Engineer: The target is the RRM domain of the uncharacterized RNA-binding protein C902.04 from Schizosaccharomyces pombe, and its site spans helix, loop and strand. The binder is an 88-residue minibinder.

Target sequence: TALEVRNIPEEHFNEENIRSFFSKFGVLEKVELNPTHHSCVLEFTSHEAANNAWSSPEPIFNNRFIKIFWYNP

Starting binder: QSLPMKIIRELLKALAKGENVNINFYLNRIQLAMGRPFSSSQVEAAFDIVEEFDAKISILIAKGASDKEKDALIDKYEKKFEERVLNQ

Backbone model:
Amino acid sequence: TALEVRNIPEEHFNEENIRSFFSKFGVLEKVELNPTHHSCVLEFTSHEAANNAWSSPEPIFNNRFIKIFWYNP
Amino acid sequence: QSLPMKIIRELLKALAKGENVNINFYLNRIQLAMGRPFSSSQVEAAFDIVEEFDAKISILIAKGASDKEKDALIDKYEKKFEERVLNQ
């Protein structure tokens, strides 16, 4: 139920901005920022929400180069 | 032309039209068509190829280049994608 988002521009790299964009796919349980790598881990409350975010054709923050992966700890 | 090659061409054509698309969406569809995920090396190569194409196609769009010139660049980069990403 967790995704990793990489290559987030500094202007969008804060919890409020990340939650604002990704909450459209479902309820977020946790947003964990990794400032060293300009990435974050998103935990949704459901698999359906995480899958909708992962498979969305919408560019993340209107930026086609932001990467999204299933999180594997 | 294979389904993965059709999908990458679809992405390159969208970029050539100046469309702001989610590159992950296309790469995920290619992985599904292949029946296996990309390795980390394949993901890195895929984004490098698409980023390089985007930079070059953006120049052609800005100067009003013909469809023939844009198609030539698309043909070149779909071959690079096959060689550097799919055949890795």

How do they meet?

Analyst: Every structure and every effect on binding described here is computed, not measured. The site runs from the target's helical Trp54, through a loop containing Pro57, Pro59, Asn62, Arg64 and Phe65, into a strand bearing Lys67 and Phe69.

In a binder loop, Asn20 hydrogen-bonds to target Asn62, and Asn22 to the backbone of target Ser56 and Glu58. From the binder's second helix, Asn24 bonds to the target backbone at Ile66 and Ile68, and Asn28 at Trp54. Its third helix sets Val43, Phe47 and Glu51 against target Phe69, Lys67 and Phe65 respectively.

Engineer: Each mutant is compared with the incumbent, the best design so far. What happens with Asn20→Tyr, Ile23→Leu and Phe47→Trp in the binder?

Analyst: The prediction is about level, so the starting design stays. Tyr20 keeps the hydrogen bond to the backbone of target Asn62, loses the one to its side chain, and adds contact with target Pro59 and Arg64. Leu23, like isoleucine, rests against target Arg64 and Phe65, while Trp47 still meets target Lys67. Together, these substitutions largely seem to do the old jobs.

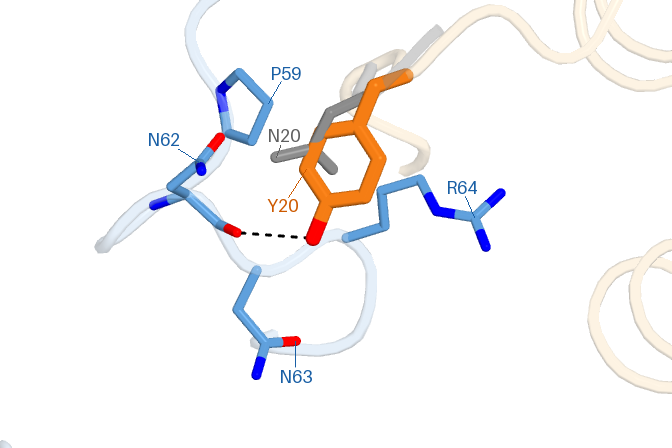
Asn20→Tyr, with the old side chain gray, the new one orange, and target Pro59, Asn62, Asn63 and Arg64 blue. Dashes in these pictures mark polar contacts in a single prediction; some don't hold up in repeat predictions, and the text doesn't count them.

Engineer: What about Leu15→Asp, Phe47→Lys and Asp54→Gly?

Analyst: That mutant is far inferior by the score, and it cannot be placed reliably on the target. In the incumbent, Leu15 grazes target Arg64, Phe47 lies against target Lys67, and Asp54 forms a salt bridge with that arginine. Setting lysine beside lysine, deleting the bridge or loosening a helix with glycine could each hurt.

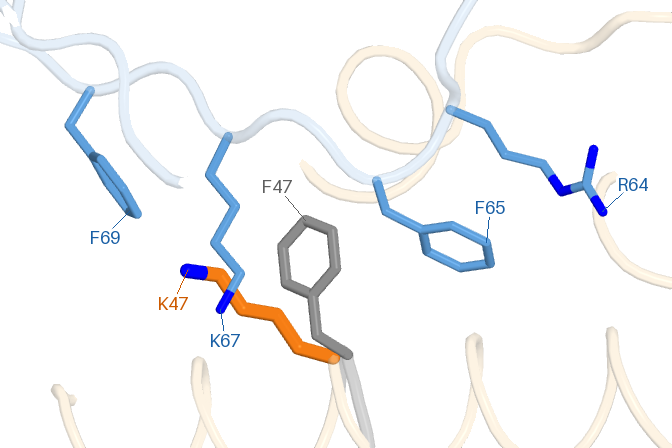
Phe47→Lys, laid onto the earlier design's pose, with target Arg64, Phe65, Lys67 and Phe69.

Engineer: And Ile59→Leu, in the third helix?

Analyst: It is computed to be neutral and is not kept. Neither side chain makes lasting contact with the target, so exchanging similar hydrophobic residues here probably leaves the interface alone.

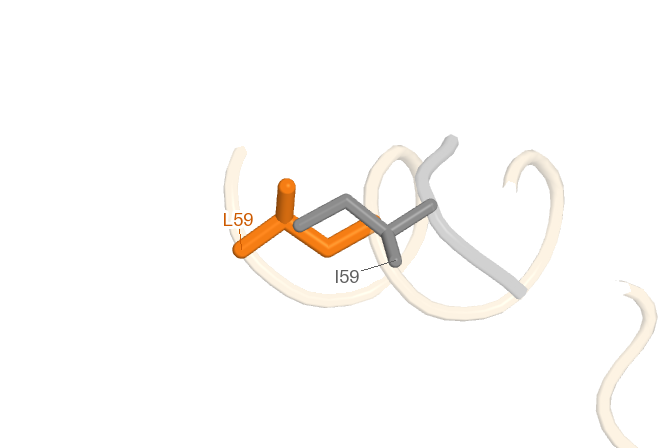
Ile59→Leu, with no target residue near enough to be drawn.

Engineer: How does Phe47→Asp fare?

Analyst: The modelled interface deteriorates sharply, leaving no trustworthy bound arrangement. An acid might seem a natural partner for target Lys67, but lysine also has a long hydrocarbon stem that an aromatic ring can cover. Because this substitution comes alone, it suggests that a short, charged side chain cannot replace that broad nonpolar surface.

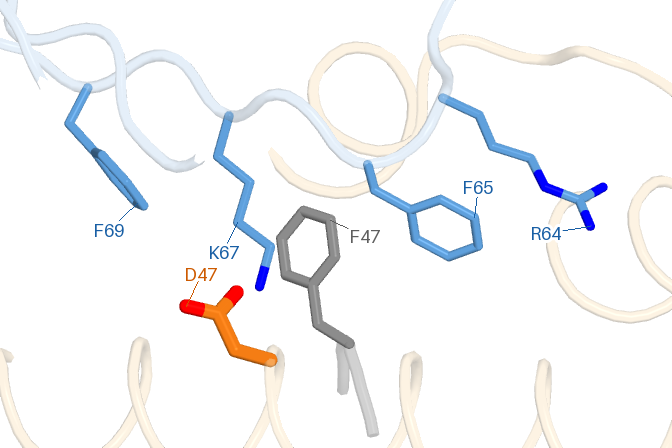
Phe47→Asp with target Arg64, Phe65, Lys67 and Phe69.

Engineer: What does Asn28→Ala do in the second helix?

Analyst: It comes out ahead in the prediction and becomes the incumbent. Ala28 gives up the hydrogen bond to the backbone of target Trp54, but stays against that residue and also meets target Ser55. Binder Gln31 now reaches target Trp54, binder Ser40 meets target Phe69, and binder Glu44 forms a salt bridge with target Arg6, although binder Asn20 loses some contact with target Asn62. A small, helix-favoring residue may let the binder settle more closely.

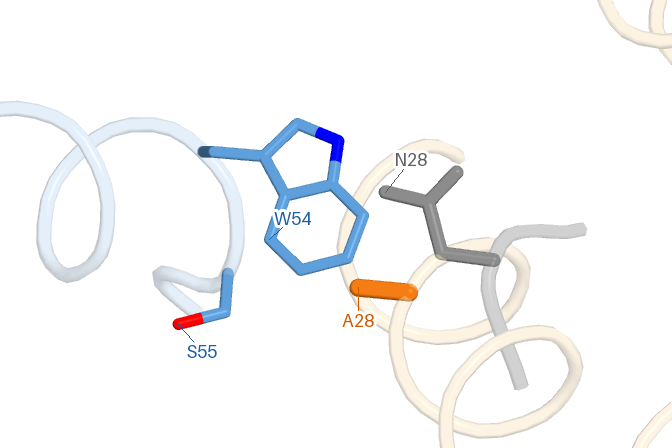
Asn28→Ala beside target Trp54 and Ser55.

Engineer: With Ala28 carried forward, what about Ser40→His?

Analyst: The result is essentially a tie, so serine remains. From the third helix, His40 keeps the contact with target Phe69 and adds a hydrogen bond to the backbone of target Trp70, while binder Asn24 loses its contact with target Lys67. An extra hydrogen bond need not bring a predicted gain.

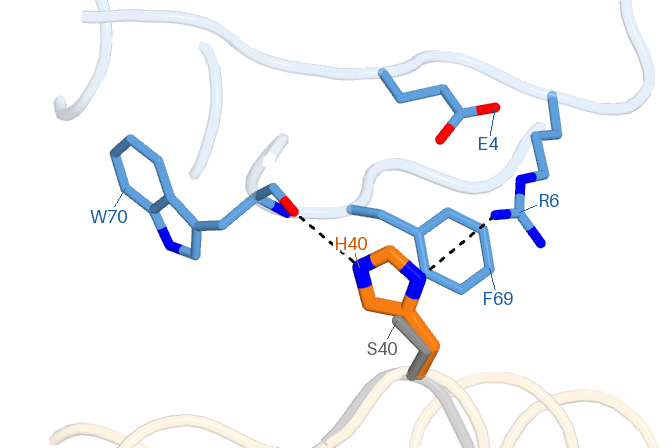
Ser40→His with target Glu4, Arg6, Phe69 and Trp70.

Engineer: Suppose the substitutions are Asn22→Ser, Phe47→Ser and Glu51→Ser.

Analyst: They are computed to be strongly unfavorable, and the binder's position becomes uncertain. In the incumbent, Asn22 bonds to the target loop's backbone, Phe47 touches target Phe65 and Lys67, and Glu51 also meets Phe65. Serine shortens all three. Losing the ring is a plausible cause, given Phe47→Asp, but this mutant does not isolate it.

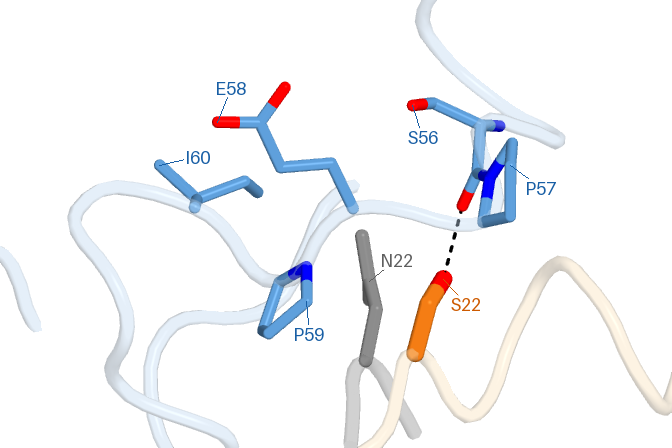
Asn22→Ser beside the target loop from Ser56 to Ile60.

Engineer: And Asn22→His, Gln31→Met and Glu51→Lys?

Analyst: This mutant falls far behind in the prediction, with no dependable complex to inspect. Histidine may fit poorly where Asn22 nestles against target Pro57, Glu58 and Pro59. Methionine changes a contact with target Trp54, and Lys51 brings positive charge beside target Phe65, near the basic Arg64 and Lys67. Their effects cannot be separated.

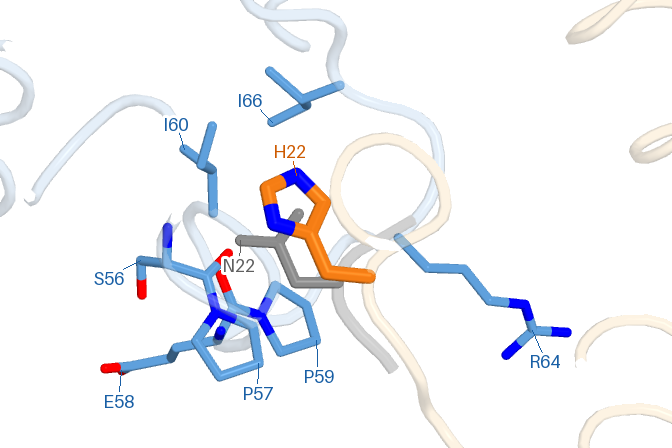
Asn22→His with target Ser56 through Ile60, Arg64 and Ile66.

Engineer: What comes of Asn22→Ser, Phe25→Tyr and Val43→Ala?

Analyst: The modelled interface improves, and all three pass into the new incumbent. Ser22 loses asparagine's hydrogen bonds to the target backbone but stays against target Pro57 and Pro59. Tyr25 covers target Ser56 and Pro57 as phenylalanine does, and Ala43 still touches target Phe69.

Elsewhere, binder Asn20 gains hydrogen bonds to target Arg64 and the Asn62 backbone, and binder Phe47 reaches target Phe69. Binder Leu15, Ile23 and Ser40 ease away from target Arg64, Phe65 and Phe69 respectively. Smaller side chains may allow a better seating, though no single substitution earns the credit. Serine at 22 is evidently acceptable in this company.

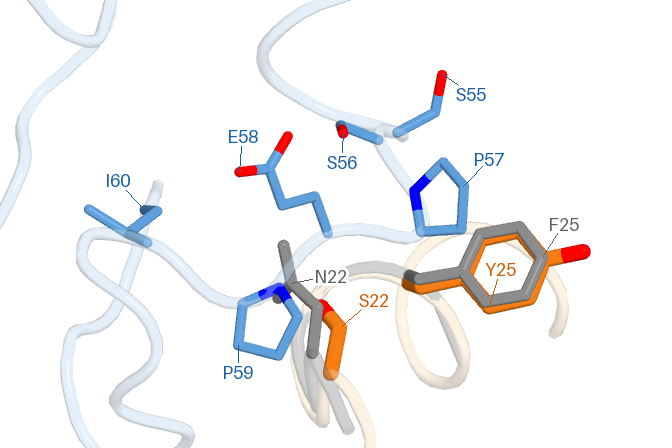
Asn22→Ser and Phe25→Tyr beside target Ser55 through Ile60.

Engineer: From there, how do Ala28→Gly, Glu44→Gln and Phe47→Leu compare?

Analyst: They are markedly inferior by the score, and no reliable placement emerges. Glycine removes the methyl group facing target Trp54 and Ser55, glutamine cannot form the salt bridge with target Arg6, and leucine offers target Lys67 and Phe69 no flat ring. Any of these losses could contribute.

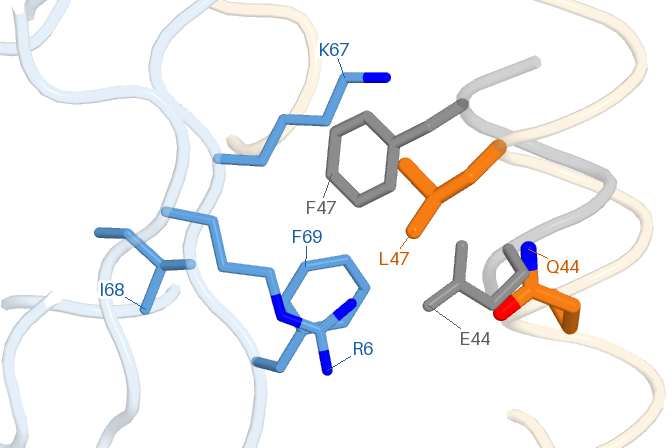
Phe47→Leu and Glu44→Gln with target Arg6, Lys67, Ile68 and Phe69.

Engineer: What about Leu32→Met, in the second helix?

Analyst: The prediction hardly moves, and the incumbent stands. Leu32 has no persistent target contact, and methionine only brushes target Trp54, which suggests a position on the rim of the interface.

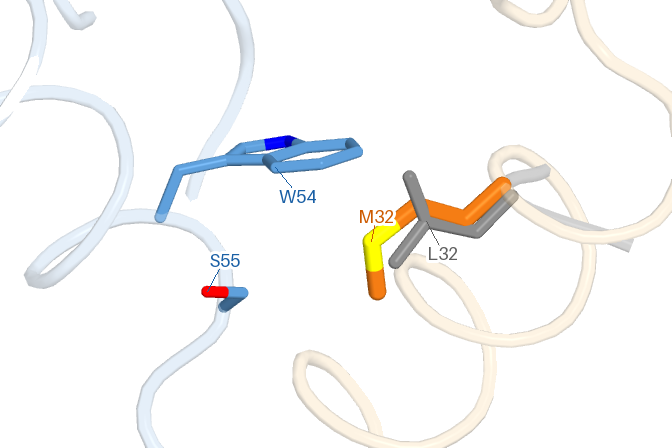
Leu32→Met near target Trp54 and Ser55.

Engineer: And Leu15→Trp, in the first helix?

Analyst: It is computed to be highly unfavorable. Where leucine only skims target Arg64, tryptophan presses against both Arg64 and Phe65, and the backbone of binder Glu19 gains a hydrogen bond to that arginine. However, binder Asn20 loses its bonds to target Arg64 and the Asn62 backbone, and binder Ile23 loses contact with Arg64. The bulky ring appears to win its own contacts by displacing more useful ones.

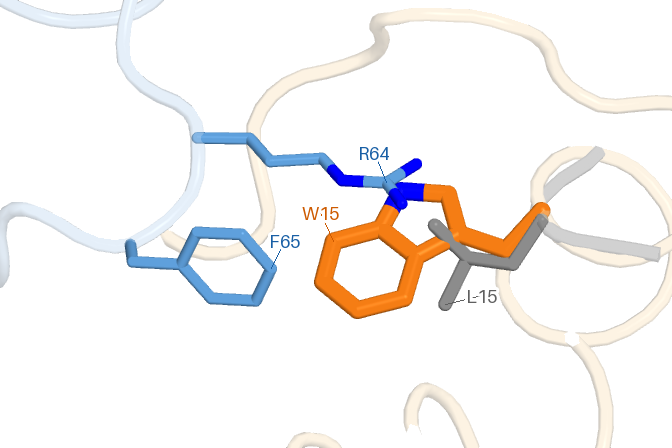
Leu15→Trp beside target Arg64 and Phe65.

Engineer: How about Ser22→Asn, Tyr25→Phe and Phe47→Asp?

Analyst: The mutant comes out far behind in the prediction, without a credible docked structure. The first two substitutions restore starting residues beside target Pro57, both compatible with earlier incumbents. Suspicion therefore falls on Asp47, which removes the ring from target Lys67 and Phe69 and is unfavorable alone in the starting design.

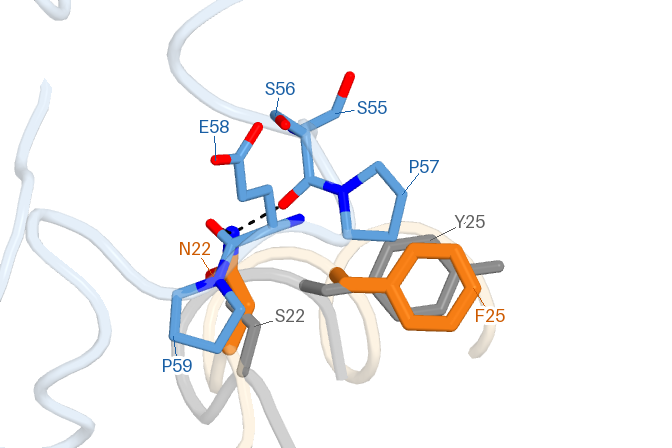
Ser22→Asn and Tyr25→Phe with target Ser55 through Pro59.

Engineer: What follows from Tyr25→Arg, Glu44→Arg and Phe47→Leu?

Analyst: The modelled interface deteriorates severely, and the new contacts cannot be read with confidence. Arg25 removes the ring over target Ser56 and Pro57, while Arg44 could turn attraction to target Arg6 into repulsion. Leu47 again takes an aromatic face from target Lys67 and Phe69, but its own cost remains unresolved.

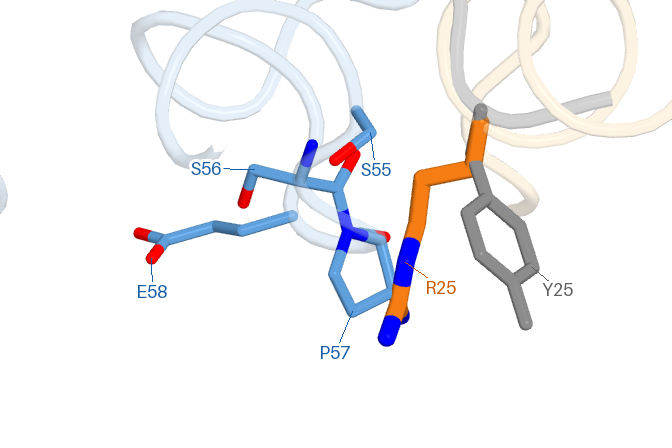
Tyr25→Arg, laid onto the earlier design's pose, with target Ser55 through Glu58.

Engineer: And Asn20→Asp, Gln31→Tyr and Ala43→Leu?

Analyst: That combination is far inferior by the score, with no well-defined binding mode. Aspartate might attract target Arg64, but it lacks the amide donor that Asn20 may use at target Asn62. Tyr31 and Leu43 add bulk against target Trp54 and Phe69 respectively, so crowding is also possible. Keeping binder Phe47 is not sufficient by itself.

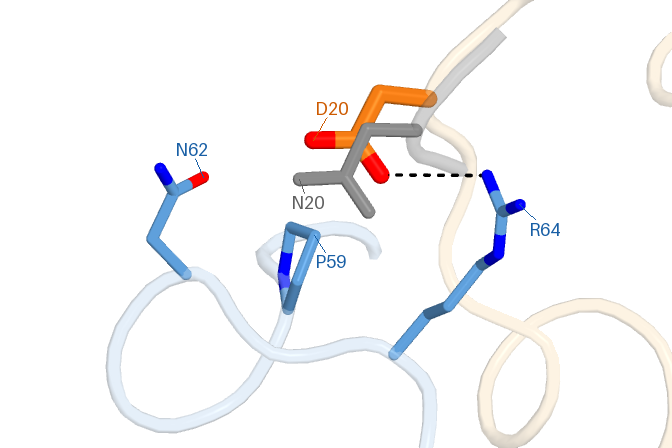
Asn20→Asp with target Pro59, Asn62 and Arg64.

Engineer: What do Asn24→Leu, Ala43→Trp and Glu44→Gln give?

Analyst: They are computed to be very unfavorable, leaving the bound geometry in doubt. Leucine's side chain cannot reproduce the hydrogen bonds from Asn24 to the backbone of target Ile66 and Ile68. Tryptophan may crowd target Phe69, and glutamine removes the charge paired with target Arg6. The blame may be shared.

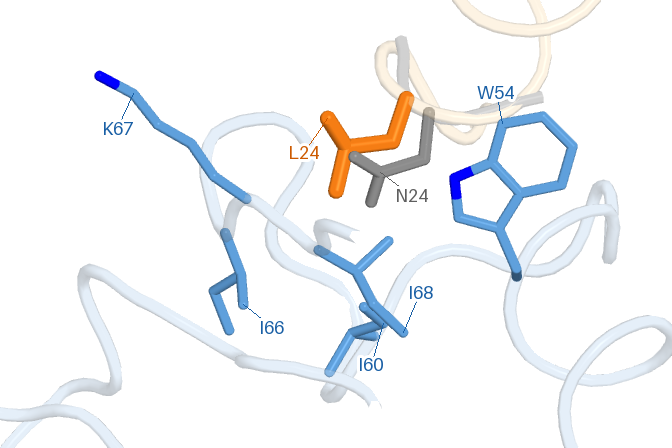
Asn24→Leu with target Trp54, Ile60, Ile66, Lys67 and Ile68.

Engineer: Which design is best overall?

Analyst: The incumbent carrying Asn22→Ser, Phe25→Tyr, Asn28→Ala and Val43→Ala. It is far superior to the start by the score, and its interface is predicted with confidence.

Final binder: QSLPMKIIRELLKALAKGENVSINYYLARIQLAMGRPFSSSQAEAAFDIVEEFDAKISILIAKGASDKEKDALIDKYEKKFEERVLNQ

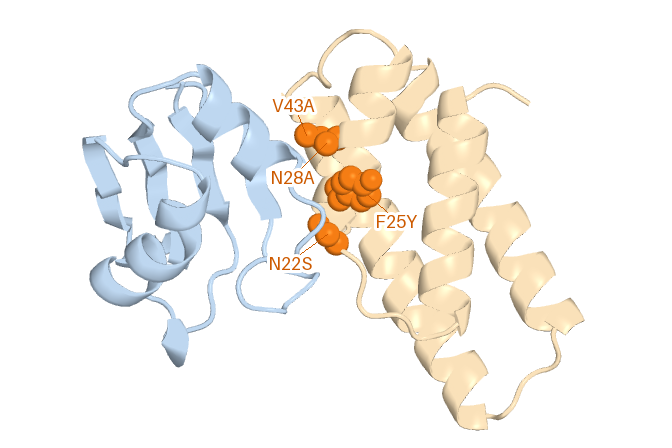
The whole final complex, with the target pale blue, the binder pale orange, and side chains that differ from the start as orange spheres.

Engineer: So what does this target want from a binder?

Analyst: The predictions favor an aromatic side chain at binder position 47, against target Lys67 and Phe69. Phenylalanine serves, tryptophan is tolerated in one combination, and every mutant without a ring there falls far behind, though only aspartate is examined alone. They also favor alanine at 28, facing target Trp54 and Ser55. Small residues at 22 and 43, with tyrosine at 25 over target Pro57, are supported as a group.

Around these, the best model keeps polar partners. Binder Asn20 bonds to target Asn62 and Arg64, and binder Asn24 to the target backbone. Binder Glu44, Glu51 and Asp54 pair with target Arg6, Lys67 and Arg64 respectively. Support for these comes from contacts and combined substitutions, so it is less direct, and position 20 also accepts tyrosine in one mutant.

The predictions argue against losing the ring at 47 or putting tryptophan at 15 and, more tentatively, against enlarging 43, removing the amide at 24, or neutralizing or reversing those acids.